# Substitutions in an antibody Fv against sirohydrochlorin cobaltochelatase

The target is sirohydrochlorin cobaltochelatase from Betaproteobacteria.

Target sequence: MKTRAIVLFAHGARDPRWAEPFNKITERLQSVLIDEEVRLCFLELMKPSLTDTVADIAYLGFKEITIVPLFMAQGGHLREDLPKILAQLREHHPEVKFHQTSAIGDAPELLDAIAQWVINTTRS

Starting Fv, with each chain numbered sequentially: VH: EVQLQQSGAELVRPGALVKLSCKASGFRRNYAYMHWVKQRPEQGLEWIGRIYTFTGDTIYDPKFQGKASITADTSSNTAYLQLSSLTSEDTAVYYCARSKSWTSDYRLDYWGQGTSVTVSS VL: DIQMTQSPASLSVSVGETVTITCRASENIDLYIAWYQQKQGKSPQLLVYAASLLADGVPSRFSGSGSGTQYSLKINSLQSEDFGNYYCQHVYSDPPYTFGGGTKLEIK

A model of the two together, with the target as the first chain:
């Protein structure tokens, strides 16, 4: 039985095509992480929201939720809004252990991959 | 290779009940929004409803409330469509379908081959 | 509930022509529309999603466009294998995710 969930958290936009790269990341993770629940949610303008996603996952009995911010830079959303949202989620779901990773823009291996991609693309 | 395999054709009498199946195979992840779609002879497509196979949560088009019941069995990767109180209006091909993604766009990437239901006295 | 009005109901055209099929939603669907092709005796197949994105393997002669309540599927340089039925479907917000009435495309 699954007890852990991974929640990919992105900004959102009104245009559904904005989410396409994030949908592809989610699909790749779901194809590999068959023993975990992998969800994609948004801060604003798109459904589902982080709050709704966590409520659904908690209702299903998940004990552990890891939130992965898919943001390139730490801005007001990560510094100010996410801590407040997470505090509310912890209060409303005391039975769930919440983890938050750093944003993807802080991952050295991602920065290396981006740099290598730029090198490869501009040299050809 | 991904596949949605549907159960065989049904010939049934009016007032009867039929339960159609749709087995998913070849998917790395077996949870999905599974949709059912009706197509009467020489007619268009009608969306019946969907189930999220992990939770069992269902939503139906109001036209099919009381007619259709959608369930799923996660252990067998099979979704079901039950049709009750059959009439000639229920004679149709029934498709199951699912998206590649269960995020915000609910596109139907994969379709079963269809199950023909004929309601005849 | 959102209603999808698809037109025309049928078309008879020659190979090589350009065809446009339209769908009007009863309310704004913000590009949340998909298009399907159904050849005789076969299951539907996804052509376009998110109004303008082609599904994998779909030829570039197919394109989708539109915004708000008005959407179109365009087929350039029609091929003999393109005949069949075409359906739009909205996938906006909450179900029911209704289909348009369909367009039968017949090749002369």
């Amino acid at each position: 039985m699954k007890t852990r969930a991974i929640v990919l958290f992105a900004h959102g936009a009104r245009d559904p095509r904005w989410a396409e790269p994030f949908n592809k990341i989610t699909e790749r993770l779901q194809s590999v992480l068959i023993d975990e629940e992998v969800r994609l949610c948004f801060l604003e303008l798109m459904k589902p929201s982080l709050t709704d996603t966590v409520a659904d996952i908690a209702y299903l009995g998940f004990k552990e939720i890891t939130i992965v911010p898919l943001f390139m830079a730490q801005g007001g959303h990560l510094r100010e809004d996410l801590p407040k949202i997470l505090a509310q989620l912890r209060e409303h779901h005391p039975e769930v252990k919440f983890h938050q990773t750093s944003a993807i823009g802080d991952a050295p291996e991602l920065l290396d991959a981006i740099a290598q991609w730029v090198i490869n693309t501009t040299r050809s | 290779e991904v596949q949605l395999q549907q159960s065989g054709a049904e010939l049934v009498r009016p007032g009867a009940l039929v339960k159609l199946s749709c087995k998913a195979s070849g998917f790395r992840r077996n949870y999905a929004y599974m949709h059912w779609v009706k197509q009467r002879p020489e007619q268009g497509l009608e969306w019946i409803g969907r189930i999220y196979t992990f939770t069992g949560d269902t939503i139906y088009d109001p036209k099919f409330q009381g007619k259709a019941s959608i369930t799923a069995d996660t252990s067998s990767n099979t979704a079901y469509l039950q049709l009750s109180s059959l009439t000639s209006e229920d004679t149709a091909v029934y498709y199951c379908a699912r998206s590649k993604s269960w995020t915000s766009d609910y596109r139907l990437d994969y379709w079963g081959q269809g199950t023909s239901v004929t309601v005849s006295s | 509930d959102i209603q999808m009005t698809q037109s025309p109901a049928s078309l008879s055209v020659s190979v090589g022509e350009t065809v446009t099929i339209t769908c009007r939603a009863s309310e704004n669907i913000d590009l949340y529309i998909a298009w399907y092709q159904q050849k005789q005796g076969k299951s539907p197949q996804l052509l376009v999603y998110a109004a303008s994105l082609l599904a994998d393997g779909v030829p570039s002669r197919f394109s989708g466009s539109g915004s708000g309540t008005q959407y179109s599927l365009k087929i350039n340089s029609l091929q003999s294998e393109d005949f069949g039925n075409y359906y739009c479907q909205h996938v906006y917000s909450d179900p029911p995710y209704t289909f348009g009435g369909g367009t039968k495309l017949e090749i002369k």

All structures and binding effects described here come from computation rather than measurement.

## CDR-H2 and the region around CDR-L2

The first variant, heavy F54L, scores above the starting design. In CDR-H2, the phenylalanine rests against target L60, whereas the leucine lies against D56 and Y59 of the same helix. Nearby, heavy Y52 gains a hydrogen bond to target D56, and heavy Y31 bonds to target R39 and meets L60. The smaller side chain may let the neighboring tyrosines settle closer. This variant becomes the baseline.

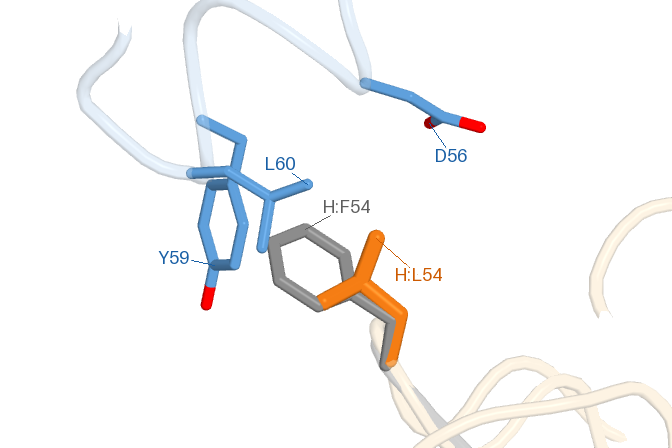
Heavy F54L near target D56, Y59 and L60, with the old binder laid onto the new pose, the old side chain gray, the new one orange and target residues blue. In every panel, a dashed line is a polar contact in that particular model; the text follows the consensus of the predictions, so the two can differ.

Light Y49K + L53R brings a large predicted loss. In the baseline, the framework residue light Y49 hydrogen-bonds to target E20, and light L53 in CDR-L2 lies across target R17 and E20. The variant cannot be placed reliably on the target. Positive charges might seem suited to a glutamate, but the nearby arginine could repel them, and the original packing may be lost. Neither substitution is kept.

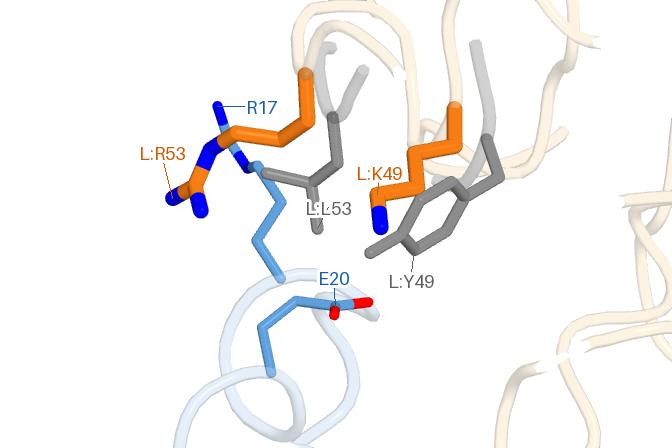
Light Y49K + L53R beside target R17 and E20.

Heavy Y52L + light L53M scores far below the baseline and is set aside. Leucine cannot make the hydrogen bond that heavy Y52 offers target D56, and methionine puts a more flexible chain where light L53 meets target R17 and E20. With no dependable model of the complex, the loss cannot be assigned to either change.

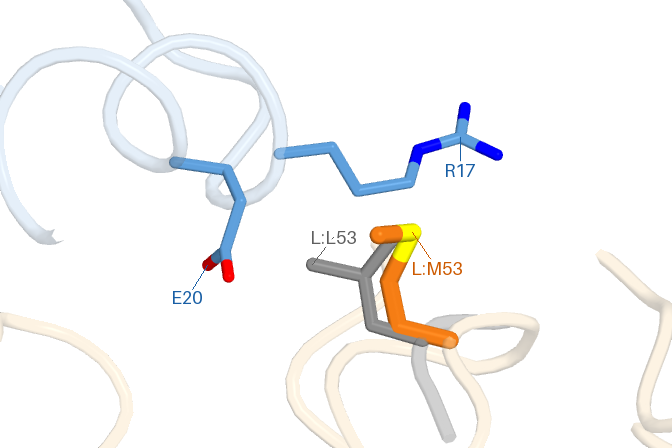
Light L53M with target R17 and E20.

For heavy T55R + light D30E, the predicted effect is positive. Heavy T55 has no lasting contact, but the arginine forms a salt bridge with target D56 and a hydrogen bond to the backbone of target A55. Heavy L54 also reaches target L60. Light position 30 only grazes target R14 and P16 with either acid. The new bonds suggest a role for the arginine, although it is not tested alone. Both substitutions enter the baseline.

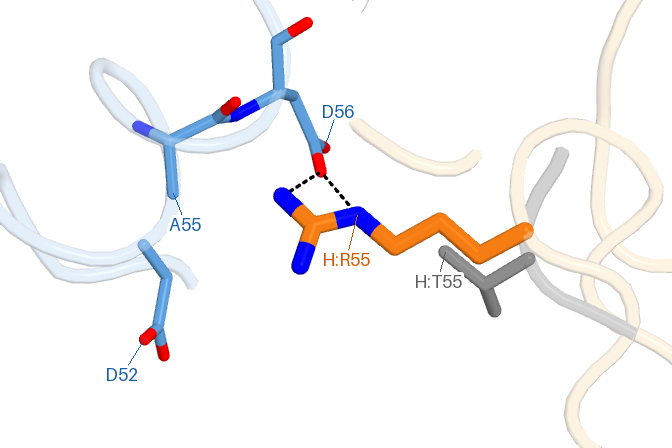
Heavy T55R among target D52, A55 and D56.

## CDR-L1 and the heavy-chain loops

Light L31G is predicted to be tolerated, scoring about level with the baseline. The leucine in CDR-L1 covers target D15 and P16, while glycine merely brushes P16. That packing apparently contributes little overall. The baseline stays as it is.

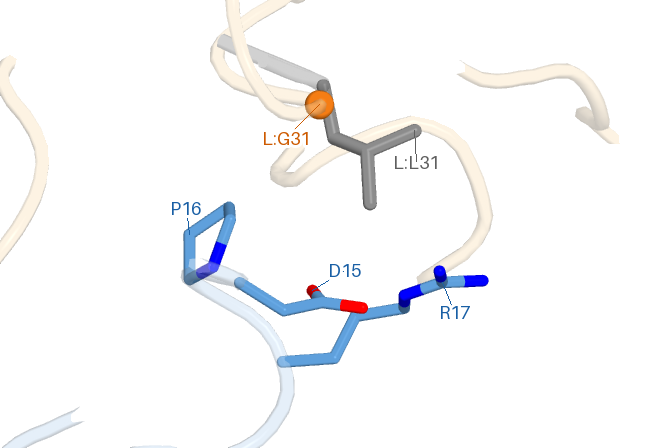
Light L31G next to target D15, P16 and R17.

Heavy R55Y + W102Y is expected to be a much weaker binder and is dropped. Tyrosine lacks the charge that pairs heavy R55 with target D56. It also offers a smaller ring than heavy W102, which in this baseline leans on target R39 from CDR-H3. No trustworthy pose emerges, so both explanations remain tentative.

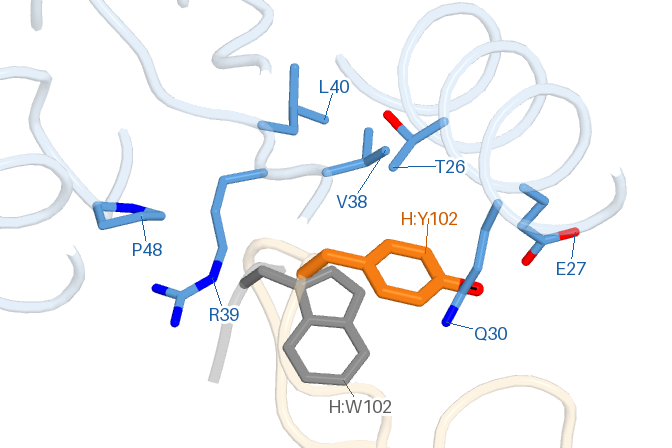
Heavy W102Y amid target residues including T26, E27, Q30 and R39.

Heavy R55Y + W102N likewise scores far below the baseline, which is retained. The charge facing target D56 is again removed, and a small amide now replaces the ring beside target R39. The binding geometry is again unresolved. The shared heavy R55Y could explain both losses, but so could the removal of tryptophan.

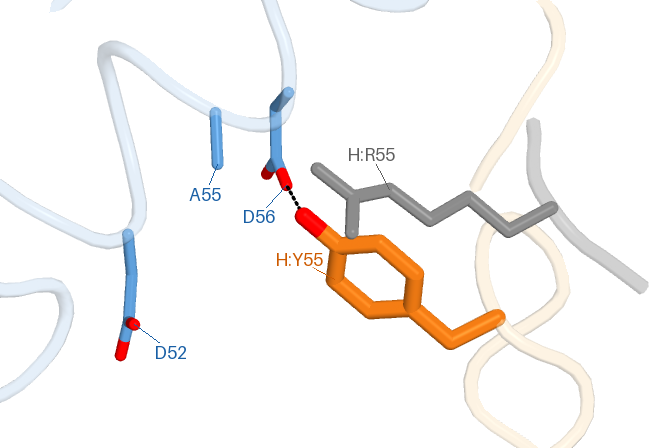
Heavy R55Y near target D52, A55 and D56.

Heavy S101Y + light L31G gives a predicted gain. The serine hardly reaches target R39 and P48, whereas the tyrosine packs against R39, an arginine whose flat charged group suits an aromatic partner. Heavy W102 leaves that arginine and picks up target N23 and T26. Heavy R55 adds contact with target Y59, while heavy Y31 loses its bond to target R39.

Light G31 again gives up the packing on target D15 and P16. Because that substitution alone is neutral on the same baseline, the tyrosine probably supplies the gain. Both are carried forward.

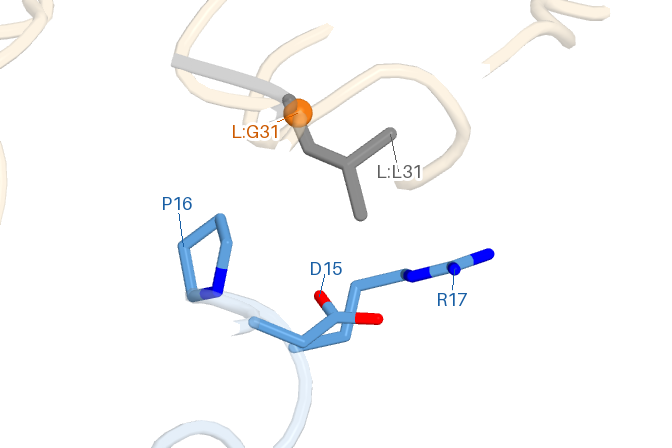
Light L31G alongside target D15, P16 and R17.

## CDR-H3

Heavy W102D is predicted to be damaging. The tryptophan spans target N23, T26, E27 and Q30 along a helix, while aspartate only skims target V38, R39, L40 and P48. Heavy Y31 recovers its hydrogen bond to target R39, but this seems a poor exchange for the broad surface of the indole ring. The tryptophan stays.

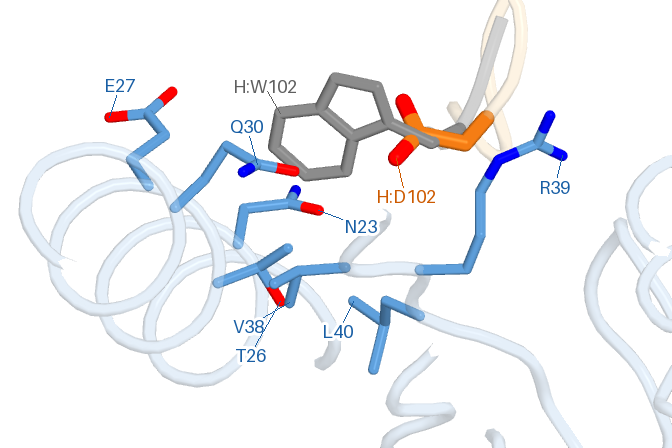
Heavy W102D with target residues including N23, T26, E27, Q30 and R39.

With heavy Y101T, the predicted effect is negative, so the baseline keeps its tyrosine. Packing against target R39 dwindles to a glancing contact, much like that of the earlier serine, which suggests that a short hydroxyl-bearing side chain lacks the necessary reach. Heavy R29 also loses its hydrogen bond to the backbone of target E36. A new salt bridge between heavy K100 and target E27 does not appear to compensate.

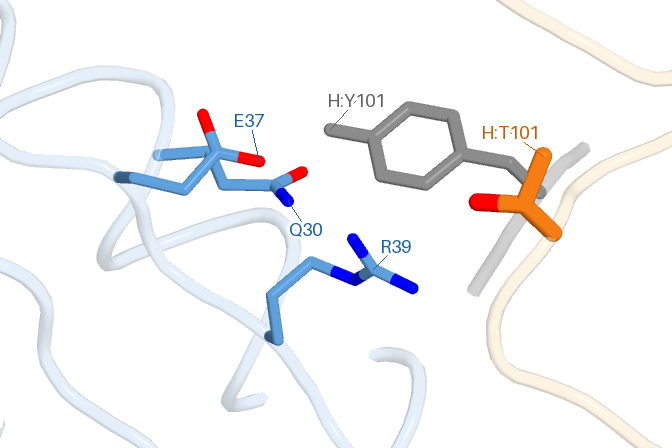
Heavy Y101T beside target Q30, E37 and R39.

Heavy W102S scores below the baseline and is not adopted. Serine gives up the helix contacts and makes only faint ones with target L40 and P48. Heavy Y31 bonds to target R39 and heavy K100 pairs with target E27, but heavy R29 loses its bond to target E36 and heavy R55 leaves target Y59. Since neutral serine and charged aspartate both bring losses, missing bulk is a likelier common cause than charge.

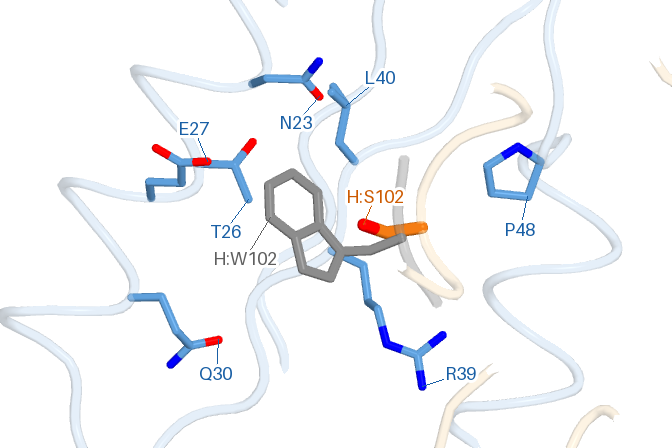
Heavy W102S among target residues including N23, T26, L40 and P48.

## The light-chain loops, CDR-H3 and CDR-H1

Light S52Q has essentially no predicted effect. Serine and glutamine both hydrogen-bond to target R17, and the longer glutamine also lies against it. The added contact may be offset by the cost of ordering a flexible side chain. Serine remains in the baseline.

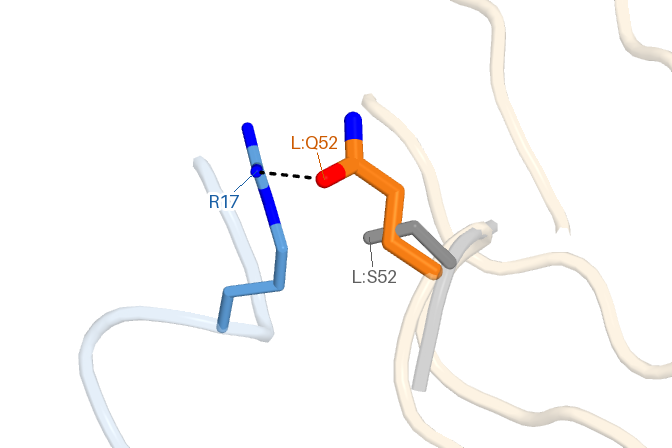
Light S52Q next to target R17.

Heavy Y101K + light L53W is predicted to be severely damaging. The lysine abandons target R39 for salt bridges with target D52 and D56. Heavy W102 shifts back to target R39, losing N23 and T26, and heavy R29 loses its backbone bond to target E36. Light W53 touches target R17 and E20 as leucine does, though its bulk may fit less well. Either substitution could be responsible, and neither is kept. New salt bridges alone do not guarantee a better design.

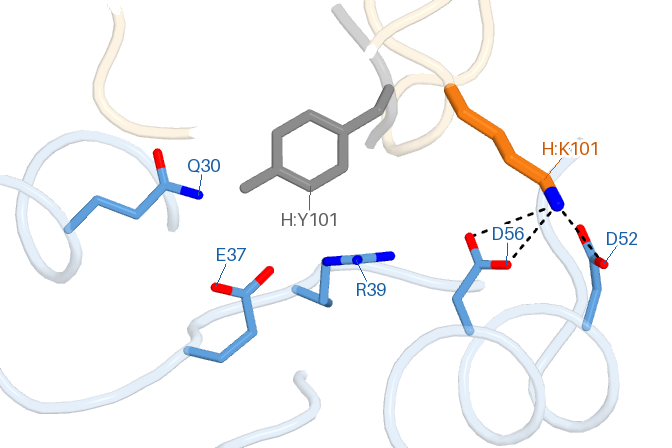
Heavy Y101K with target Q30, E37, R39, D52 and D56.

Heavy R28L + Y31F is expected to be a weaker binder. In CDR-H1, the leucine keeps the arginine's contact with target Q30 and adds target S31. The phenylalanine still meets target L60 but has no hydroxyl to bond with target E37. Heavy Y101 takes up a bond to that glutamate, and heavy K100 pairs with target E27. The loss may reflect the missing hydroxyl, the missing charge or both, and the baseline is unchanged.

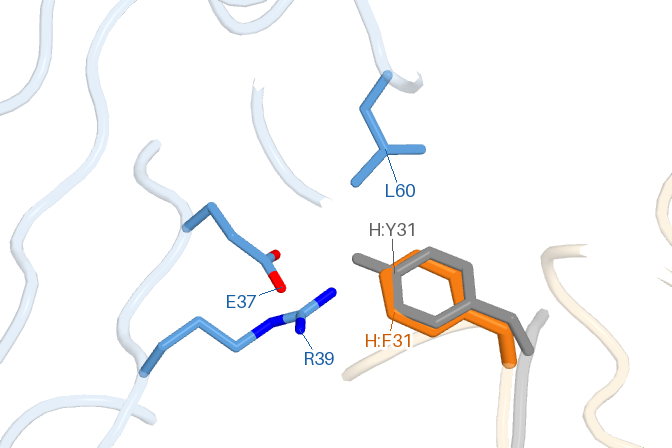
Heavy Y31F near target E37, R39 and L60.

Light S93G scores about the same as the baseline and is not carried forward. The serine in CDR-L3 has only a marginal contact with target K47, and glycine has no persistent one, so there seems to be little to lose.

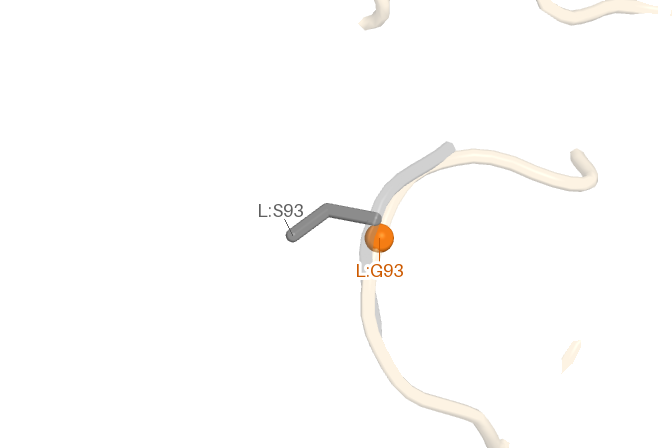
Light S93G, with no target residue close enough to be drawn.

## The whole interface

The best design is the baseline carrying heavy F54L + T55R + S101Y and light D30E + L31G. It is expected to be a much stronger binder than the starting Fv, and its interface is modelled with confidence.

Final sequence: VH: EVQLQQSGAELVRPGALVKLSCKASGFRRNYAYMHWVKQRPEQGLEWIGRIYTLRGDTIYDPKFQGKASITADTSSNTAYLQLSSLTSEDTAVYYCARSKYWTSDYRLDYWGQGTSVTVSS VL: DIQMTQSPASLSVSVGETVTITCRASENIEGYIAWYQQKQGKSPQLLVYAASLLADGVPSRFSGSGSGTQYSLKINSLQSEDFGNYYCQHVYSDPPYTFGGGTKLEIK

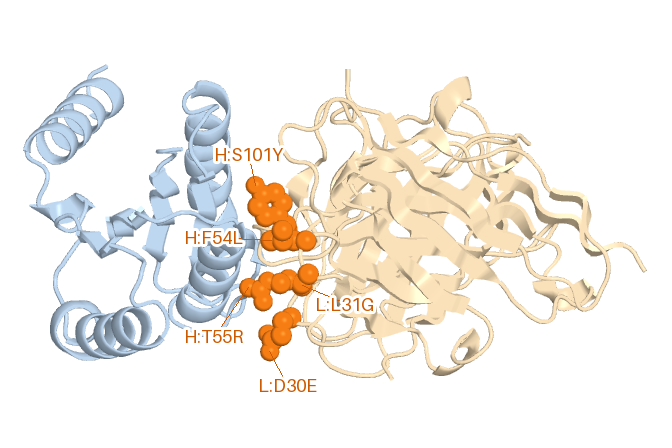
The final complex, with the target pale blue, the binder pale orange and side chains that differ from the start as orange spheres.

Against the target helix from A55 to L60, the predictions favor a hydrogen-bonding tyrosine at heavy 52, leucine over phenylalanine at heavy 54, and an arginine at heavy 55 that pairs with target D56. In CDR-H3, where single substitutions give the clearest evidence, they favor large aromatics: heavy Y101 on target R39 and heavy W102 along the target helix from N23 to Q30. Heavy R29 and Y31 supply a positive charge and a hydroxyl for target E37.

On the light chain, the favored arrangement keeps Y49 and L53 against target E20, with a hydrogen-bonding residue at light 52 for target R17. Light Y32 and A50 cover target P16, and light D94 pairs with target K47, although these three are not varied. Light 31 and 93 tolerate glycine.

The predictions argue against small polar residues at heavy 101 and 102. On the less direct evidence of paired substitutions, they also discourage replacing heavy R28, Y31, Y52 or R55, placing lysine at heavy 101, and exchanging light Y49 or L53, including for positive charges near target R17.